# Mutating a minibinder against D,D-heptose 1,7-bisphosphate phosphatase

The target is D,D-heptose 1,7-bisphosphate phosphatase from Veillonellaceae.

Target sequence: METRNVLFLDRDGVINVDVGYLSNPAQLQFIPGAIEAMKEAQTRGYDIIVVTNQSGVARGYYTEEDVQALHAEMSRRLEAEGVHILAYYYCPHHPEGSVAEYTKDCDCRKPNPGMLTKAIQDWNVDVDGSFLVGDKPSDAQAAESIGMRAYPFEEDNLMTFLEPIFAWEEGRKLLGL

Starting binder sequence: MKKEKLFRRMEKLIEFAQRDFKGLSDSEIEELYEKAKEAIKKYEGDPEKGFRVFFEELLEFLKKYR

The two are predicted to dock like this:
Amino acid sequence: METRNVLFLDRDGVINVDVGYLSNPAQLQFIPGAIEAMKEAQTRGYDIIVVTNQSGVARGYYTEEDVQALHAEMSRRLEAEGVHILAYYYCPHHPEGSVAEYTKDCDCRKPNPGMLTKAIQDWNVDVDGSFLVGDKPSDAQAAESIGMRAYPFEEDNLMTFLEPIFAWEEGRKLLGL
Amino acid sequence: MKKEKLFRRMEKLIEFAQRDFKGLSDSEIEELYEKAKEAIKKYEGDPEKGFRVFFEELLEFLKKYR
């Protein structure tokens, strides 16, 4: 069974501009360089998986159906640019939510690694050949807790941010790490 | 690409090496920074080549730690 190299991406603040509890597809705007970065990742042999906390569901601001509709629109726009998202994983929970069904302390909400471990199992992901980009400490904590490298997004442009990371990840493979 | 941006890309590679290779000494890190500065100076007319040369030197340097 062949393994996959995956670029795991947080959604808000990494792929799309973070407007706080984004739910309306009309407000969807991509981070500068995000599409270019995802295309480059595909050229380098990475599949792309999104892992995102969506506590707005637990807080009653939007529904899981709203999250899924936003992801469908995101994929539709990305496909038009030649970018394929292999899968979306989201956590609708929060321990201090307003909607009882979603008010819980779960294993999937980052910094817990549940979304990553499920994606790894579902898609036979090679952890050593994969890495995560997120803009919150909880992203890095989730990835690092299962031995996956994480890179905290600190630039204005995702492609500029990823350029040395792509080089480094390639170099690790060449060195047998 | 400006020298400052190129140097910053090389610095990131050195930082990643520090994170991933625990045996690197302070003097070895300083050596890598000097190699980065040398590559920028030597290849200022061709910054992508400067980056590639530095990257290859970094990987060769790190082979002793694998």
């Amino acid at each position: 069974m062949e393994t996959r190299n995956v670029l795991f991406l947080d959604r808000d603040g990494v792929i799309n501009v973070d407007v706080g509890y984004l739910s309306n597809p009309a407000q969807l705007q991509f981070i500068p360089g995000a599409i270019e970065a995802m295309k480059e990742a595909q050229t380098r042999g990475y599949d792309i998986i999104v892992v995102t906390n969506q506590s707005g569901v637990a807080r009653g601001y939007y529904t899981e159906e709203d999250v899924q509709a936003l992801h469908a629109e995101m994929s539709r726009r990305l496909e038009a640019e030649g970018v394929h998202i292999l899968a979306y994983y989201y956590c609708p929970h929060h321990p201090e939510g307003s909607v009882a069904e979603y008010t819980k302390d779960c294993d999937c909400r980052k910094p817990n690694p549940g979304m990553l471990t499920k994606a790894i199992q579902d898609w036979n992901v090679d952890v050593d050949g994969s890495f995560l980009v997120g803009d919150k400490p909880s992203d890095a904590q989730a990835a690092e807790s299962i031995g996956m490298r994480a890179y905290p997004f600190e630039e204005d442009n995702l492609m500029t941010f990823l350029e040395p990371i792509f080089a480094w990840e390639e170099g690790r493979k060449l060195l047998g790490l | 690409m400006k020298k400052e941006k190129l140097f910053r890309r090389m610095e990131k590679l050195i930082e990643f090496a520090q994170r991933d290779f625990k045996g690197l000494s302070d003097s070895e890190i300083e050596e890598l920074y000097e190699k980065a500065k040398e590559a920028i100076k030597k290849y200022e007319g061709d910054p992508e080549k400067g980056f590639r040369v530095f990257f290859e030197e970094l990987l060769e340097f790190l082979k002793k730690y694998r």

All structures and binding effects described here are computed, not measured.

## R9K/K12R/L59I/R66Q

R9K/K12R/L59I/R66Q is predicted to improve binding over the starting design. Binder R12 adds a salt bridge to target E155, and Q66 hydrogen-bonds to the backbone of target L175, which R66 only grazed. Binder K9 keeps the salt bridge to target E163, while I59 covers target G171 and L175 as leucine did. The new polar contacts may explain the gain, though no mutation is tested alone. This mutant becomes the parent sequence, the basis for further mutations and comparisons.

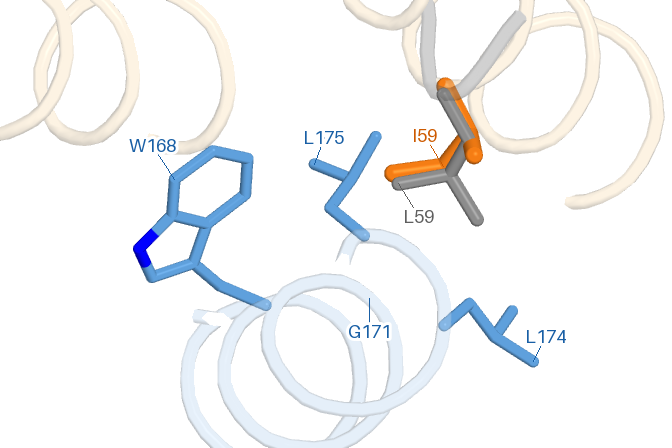
L59I, with the old side chain gray, the new one orange, and target W168, G171, L174 and L175 blue. Here and below, any dashes link polar atoms that lie close in one sampled model; only those that persist from model to model count as bonds in the text.

## K41E/E48D

Predicted binding is essentially unchanged by K41E/E48D. These binder positions, in helices 2 and 3, have no stable contact with the target before or after, which probably explains why even a charge reversal is tolerated. The parent sequence stays.

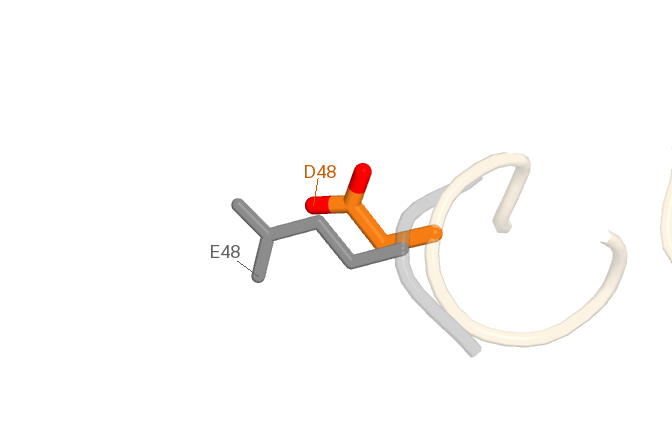
E48D, with no target residue near enough to draw.

## A17F/R19Y/F21V/F55D

A17F/R19Y/F21V/F55D is predicted to impair binding severely and is discarded. The mutant cannot be placed reliably, so only the old contacts offer clues. Binder A17 and F21 lie against target W168, R19 hydrogen-bonds to target A150 and Y151, and F55 covers target A167, G171 and L174. Aspartate would suit that last, nonpolar patch poorly.

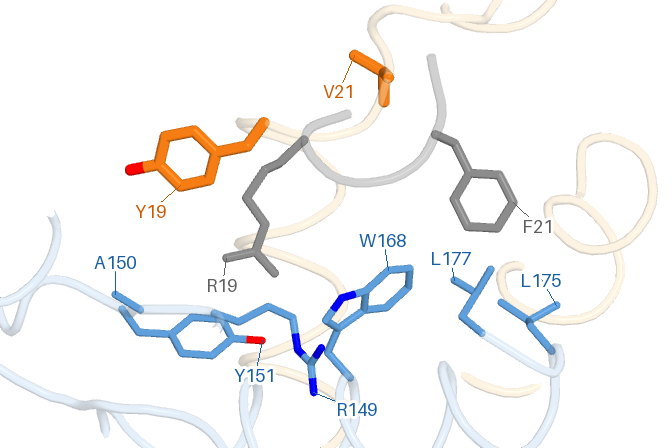
R19Y and F21V laid onto the parent's pose, near target R149, A150, Y151, W168, L175 and L177.

## K9E/F16Y/L62M/K63Y

With K9E/F16Y/L62M/K63Y, predicted binding falls sharply, and the parent sequence is kept. Binder E9 loses the salt bridge to target E163, Y16 loses the contact with target P164, and M62 no longer reaches target W168. Binder Y63 rests more fully on target L175 than lysine did, but apparently cannot compensate.

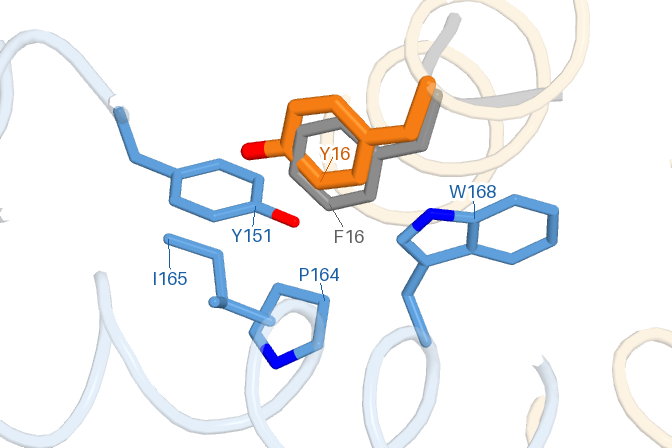
F16Y among target Y151, P164, I165 and W168.

## K5E/D20E

The pair K5E/D20E is predicted to impair binding greatly and is dropped. In binder helix 1, D20 hydrogen-bonds to target W168 and forms a salt bridge with target R172. E20 does neither, despite carrying the same charge, which suggests that side-chain length matters here. Binder position 5 has no lasting contact in either form, although its charge reversal could contribute.

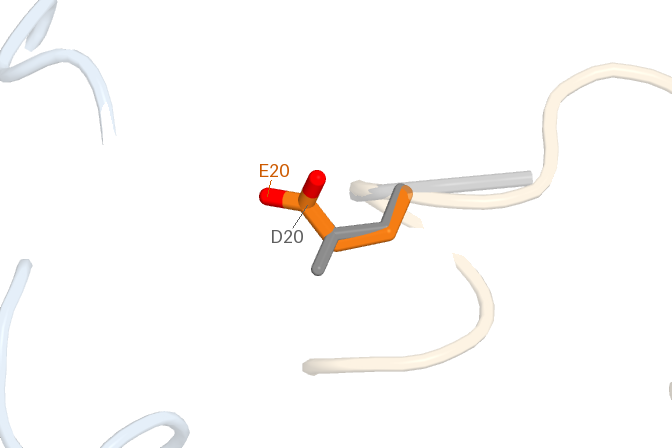
D20E, with the old binder laid onto the new pose and no target residue close enough to show.

## F16M/K63R

F16M/K63R is predicted to leave binding about the same. Binder M16 touches the same target residues as phenylalanine (Y151, P164, I165 and W168), so a flexible hydrophobic chain seems able to replace the ring. Binder position 63 remains at the fringe of the interface. Neither mutation is carried forward.

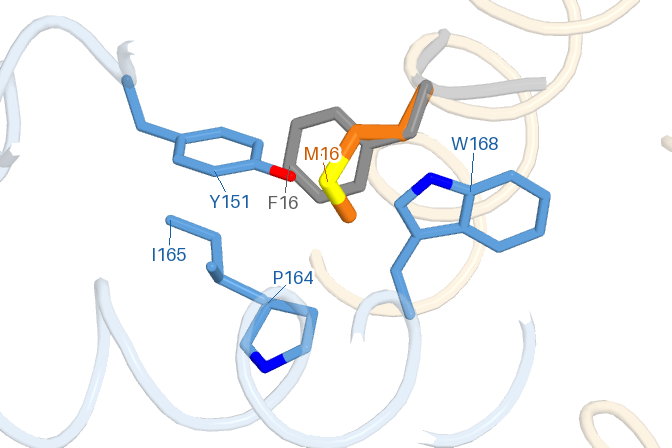
F16M beside target Y151, P164, I165 and W168.

## R12E/F21Y

A large loss of binding is predicted for R12E/F21Y, so the parent sequence stands. At binder position 12, the salt bridge with target E155 gives way to two neighboring negative charges. In the binder loop, Y21 keeps the contacts with target W168, L175 and L177. Repulsion is a plausible cause, but placing a hydroxyl among those nonpolar residues may also be costly.

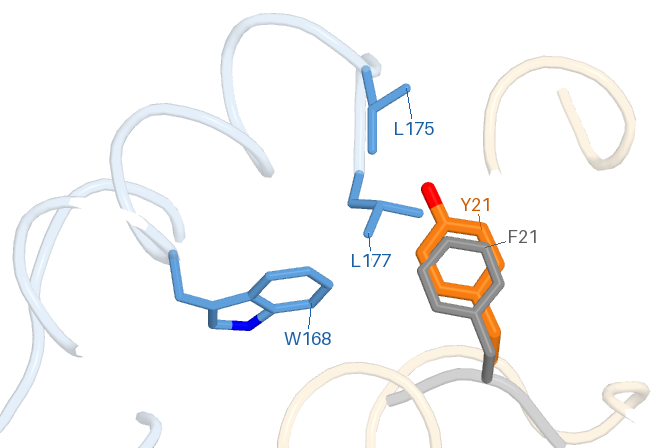
F21Y with target W168, L175 and L177.

## R12W/I40V

R12W/I40V is predicted to improve binding. Binder W12 gives up the salt bridge but spreads over target E154 and F161 as well as E155 and P164. Its broad ring may offer more through packing than arginine did through charge. Elsewhere, binder K5 picks up a salt bridge to target E155, while F21 loses touch with target W168 and L175. Binder position 40 stays out of the interface. Both mutations enter the parent sequence.

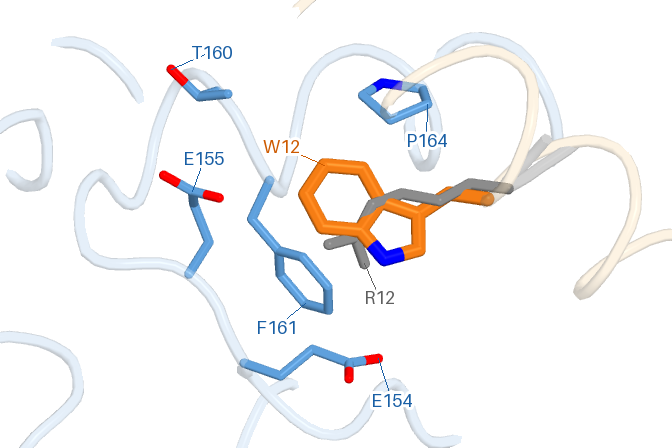
R12W beside target E154, E155, T160, F161 and P164.

## W12R/P47L

W12R/P47L is predicted to impair binding and is not kept. The restored binder R12 contacts only target P164, and the salt bridge between binder K5 and target E155 disappears. Binder position 47 makes no stable contact either way. This supports a preference for tryptophan at 12, although replacing a proline could affect helix 3.

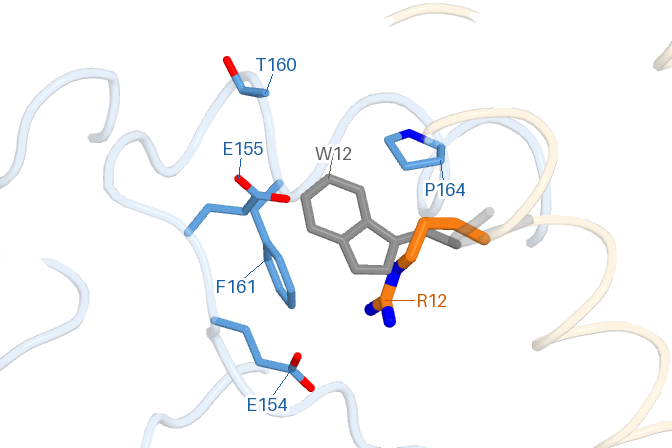
W12R near target E154, E155, T160, F161 and P164.

## W12Y/L62W/K63V/Q66L

Predicted binding suffers heavily with W12Y/L62W/K63V/Q66L, which is set aside. No dependable model of the complex emerges. Judging from the parent, tyrosine may cover less of the target than binder W12, tryptophan at 62 may crowd target W168 and L175, and the leucine side chain at 66 cannot hydrogen-bond to the target backbone.

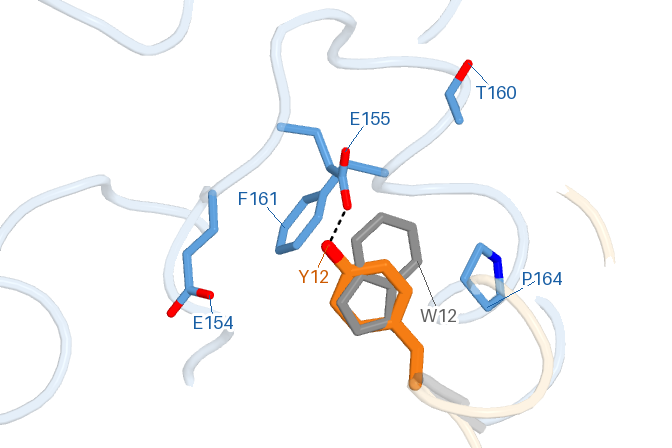
W12Y with target E154, E155, T160, F161 and P164.

## F16Q/Q66M

F16Q/Q66M is predicted to impair binding severely, and its position on the target is uncertain. Binder F16 normally occupies the hydrophobic patch around target I165 and W168, where a polar amide would probably fit less well than methionine did. Binder M66 also lacks the amide that bonded to target L175. The parent sequence is retained.

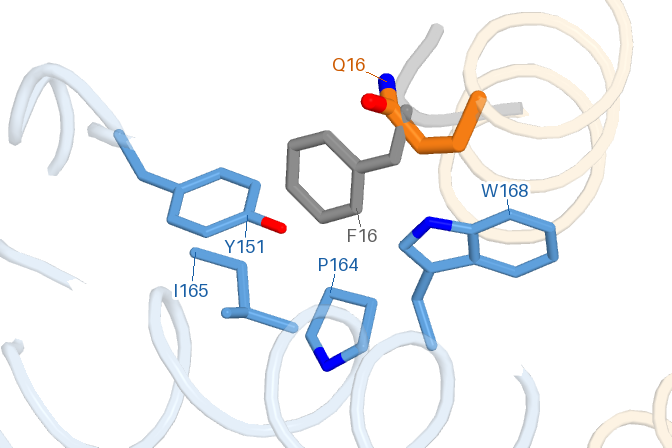
F16Q among target Y151, P164, I165 and W168.

## K5T/K41E

K5T/K41E makes little difference to predicted binding and is not adopted. Binder T5 loses the salt bridge to target E155 and merely brushes target T160, while position 41 again has no steady partner. That salt bridge therefore looks dispensable, perhaps because an exposed ion pair gains little over contact with water.

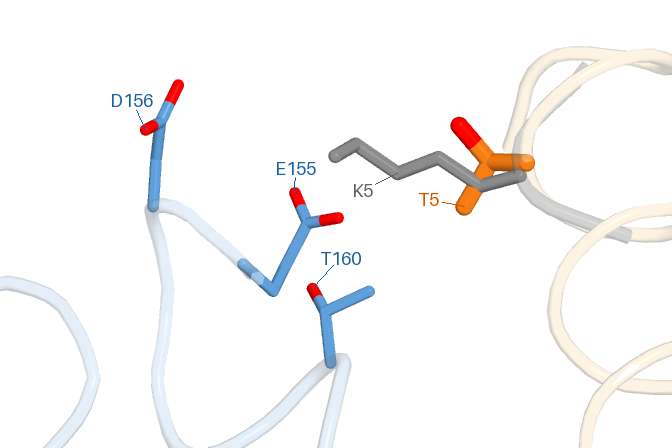
K5T near target E155, D156 and T160.

## F16L/R19K/D20N/F51H

The mutant F16L/R19K/D20N/F51H is expected to bind far more weakly and is discarded. Without a trustworthy bound structure, the cause is unclear. Binder N20 lacks the charge that paired D20 with target R172, and K19 may miss arginine's hydrogen bonds to target A150 and Y151. Both replaced phenylalanines also lay against target P164.

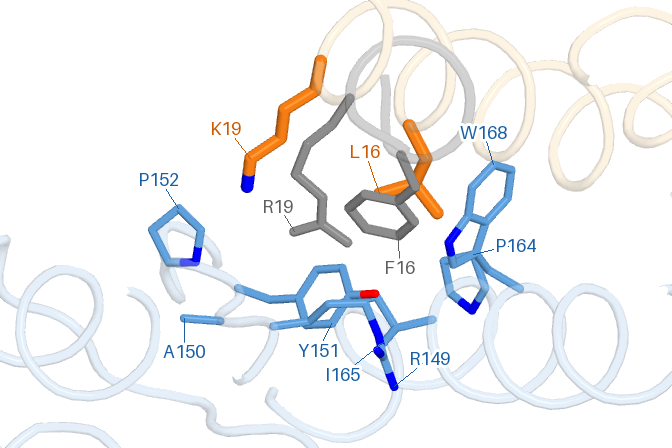
F16L and R19K, with target residues including A150, Y151, P164, I165 and W168.

## E15H/F16Y/A17I/R19Y

E15H/F16Y/A17I/R19Y is predicted to impair binding greatly, and no reliable arrangement is found. Replacing binder E15 could ease repulsion from target E154. However, Y16 adds a hydroxyl at a hydrophobic contact, I17 adds bulk against target W168, and Y19 removes the arginine that bonded to target A150 and Y151. The parent sequence remains.

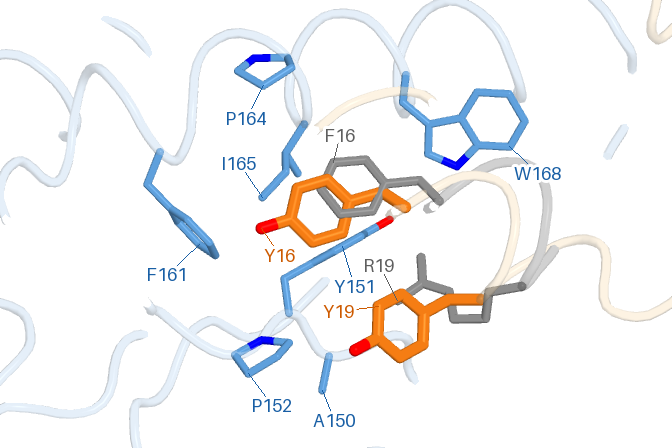
F16Y and R19Y, with target residues including A150, Y151, P164, I165 and W168.

## K5H/R8H/A17Y/F55E

For K5H/R8H/A17Y/F55E, the prediction is much weaker binding, so it too is dropped. Its contacts cannot be assigned with confidence. Binder K5 has appeared dispensable and R8 only skims target E154, so suspicion falls on the other sites. Binder Y17 may collide with target W168, and E55 would bring a charge to nonpolar target A167 and G171.

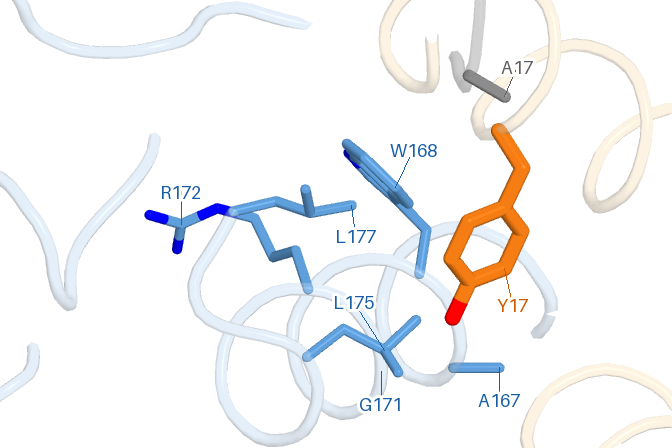
A17Y beside target A167, W168, G171, R172, L175 and L177.

## F51E/K63M

F51E/K63M is predicted to impair binding. In binder helix 3, F51 rests on target P164 and A167, whereas E51 loses that packing and sits near the negative charge of target E163. Binder M63 makes fuller contact with target L174 and L175, apparently too little to offset the loss. Neither mutation is kept.

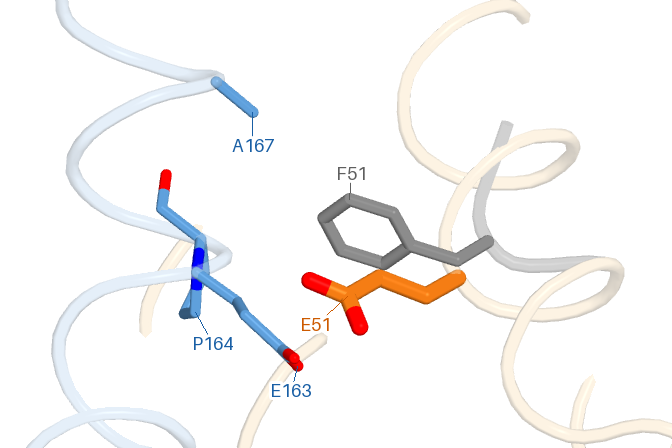
F51E with target E163, P164 and A167.

## R8E/A17S/F21Y/L62I

Computed binding drops steeply with R8E/A17S/F21Y/L62I, leaving the parent sequence in place. The modelled complex is too uncertain to explain why. In the parent, binder A17, F21 and L62 together meet target W168, L175 and L177, a surface that added hydroxyls or altered branching might suit poorly. Binder E8 might also repel target E154.

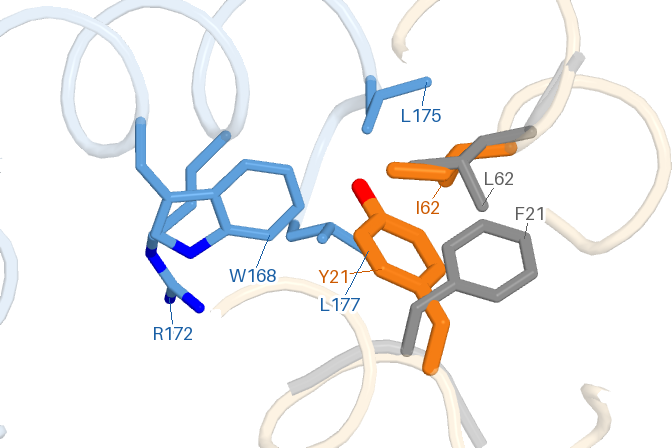
L62I and F21Y laid onto the parent's pose, near target W168, R172, L175 and L177.

## K9Y/L58I

K9Y/L58I is predicted to impair binding and is not retained. Binder Y9 trades the salt bridge with target E163 for a hydrogen bond to target E155, and I58 loses a marginal contact with target W168. Binder L13 and F16 both lose contact with target P164, suggesting that helix 1 sits less snugly.

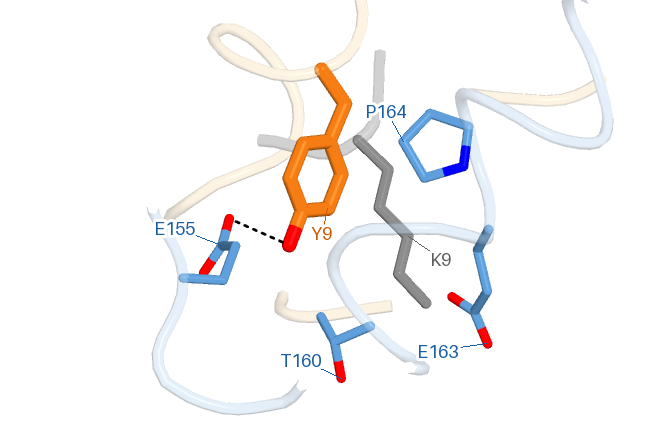
K9Y beside target E155, T160, E163 and P164.

## R9K/K12W/I40V/L59I/R66Q

The best design combines R9K/K12W/I40V/L59I/R66Q and is predicted to bind far better than the start, with a confidently modelled interface.

Final binder sequence: MKKEKLFRKMEWLIEFAQRDFKGLSDSEIEELYEKAKEAVKKYEGDPEKGFRVFFEELIEFLKKYQ

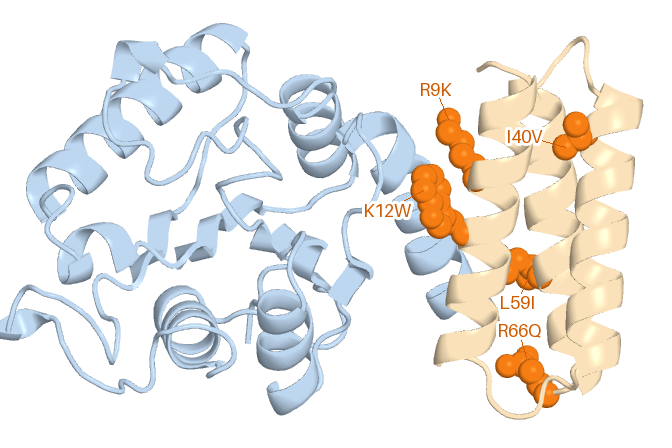
The whole final complex, with the target pale blue, the binder pale orange, and side chains that differ from the start as orange spheres.

## What this target wants from a binder

The predictions favor hydrophobic coverage of the target helix running through P164, W168 and L175, though mutations tested in groups leave each position's role an inference. In binder helix 1, this means tryptophan at 12, leucine at 13, phenylalanine or methionine at 16, and a small alanine at 17. Binder F21 in the loop and F51, F55, I59 and L62 in helix 3 complete the surface.

Around it, the favored polar contacts join binder K9 to target E163, R19 to target A150 and Y151, D20 to target W168 and R172, and Q66 to the backbone of target L175. Binder positions 5, 41 and 48 appear more forgiving.

The predictions argue against acidic residues at binder positions 9, 12, 51 and 55, polar groups at 16 and 21, and bulk at 17. They also counsel caution with seemingly conservative replacements of binder D20, where both length and charge appear to matter.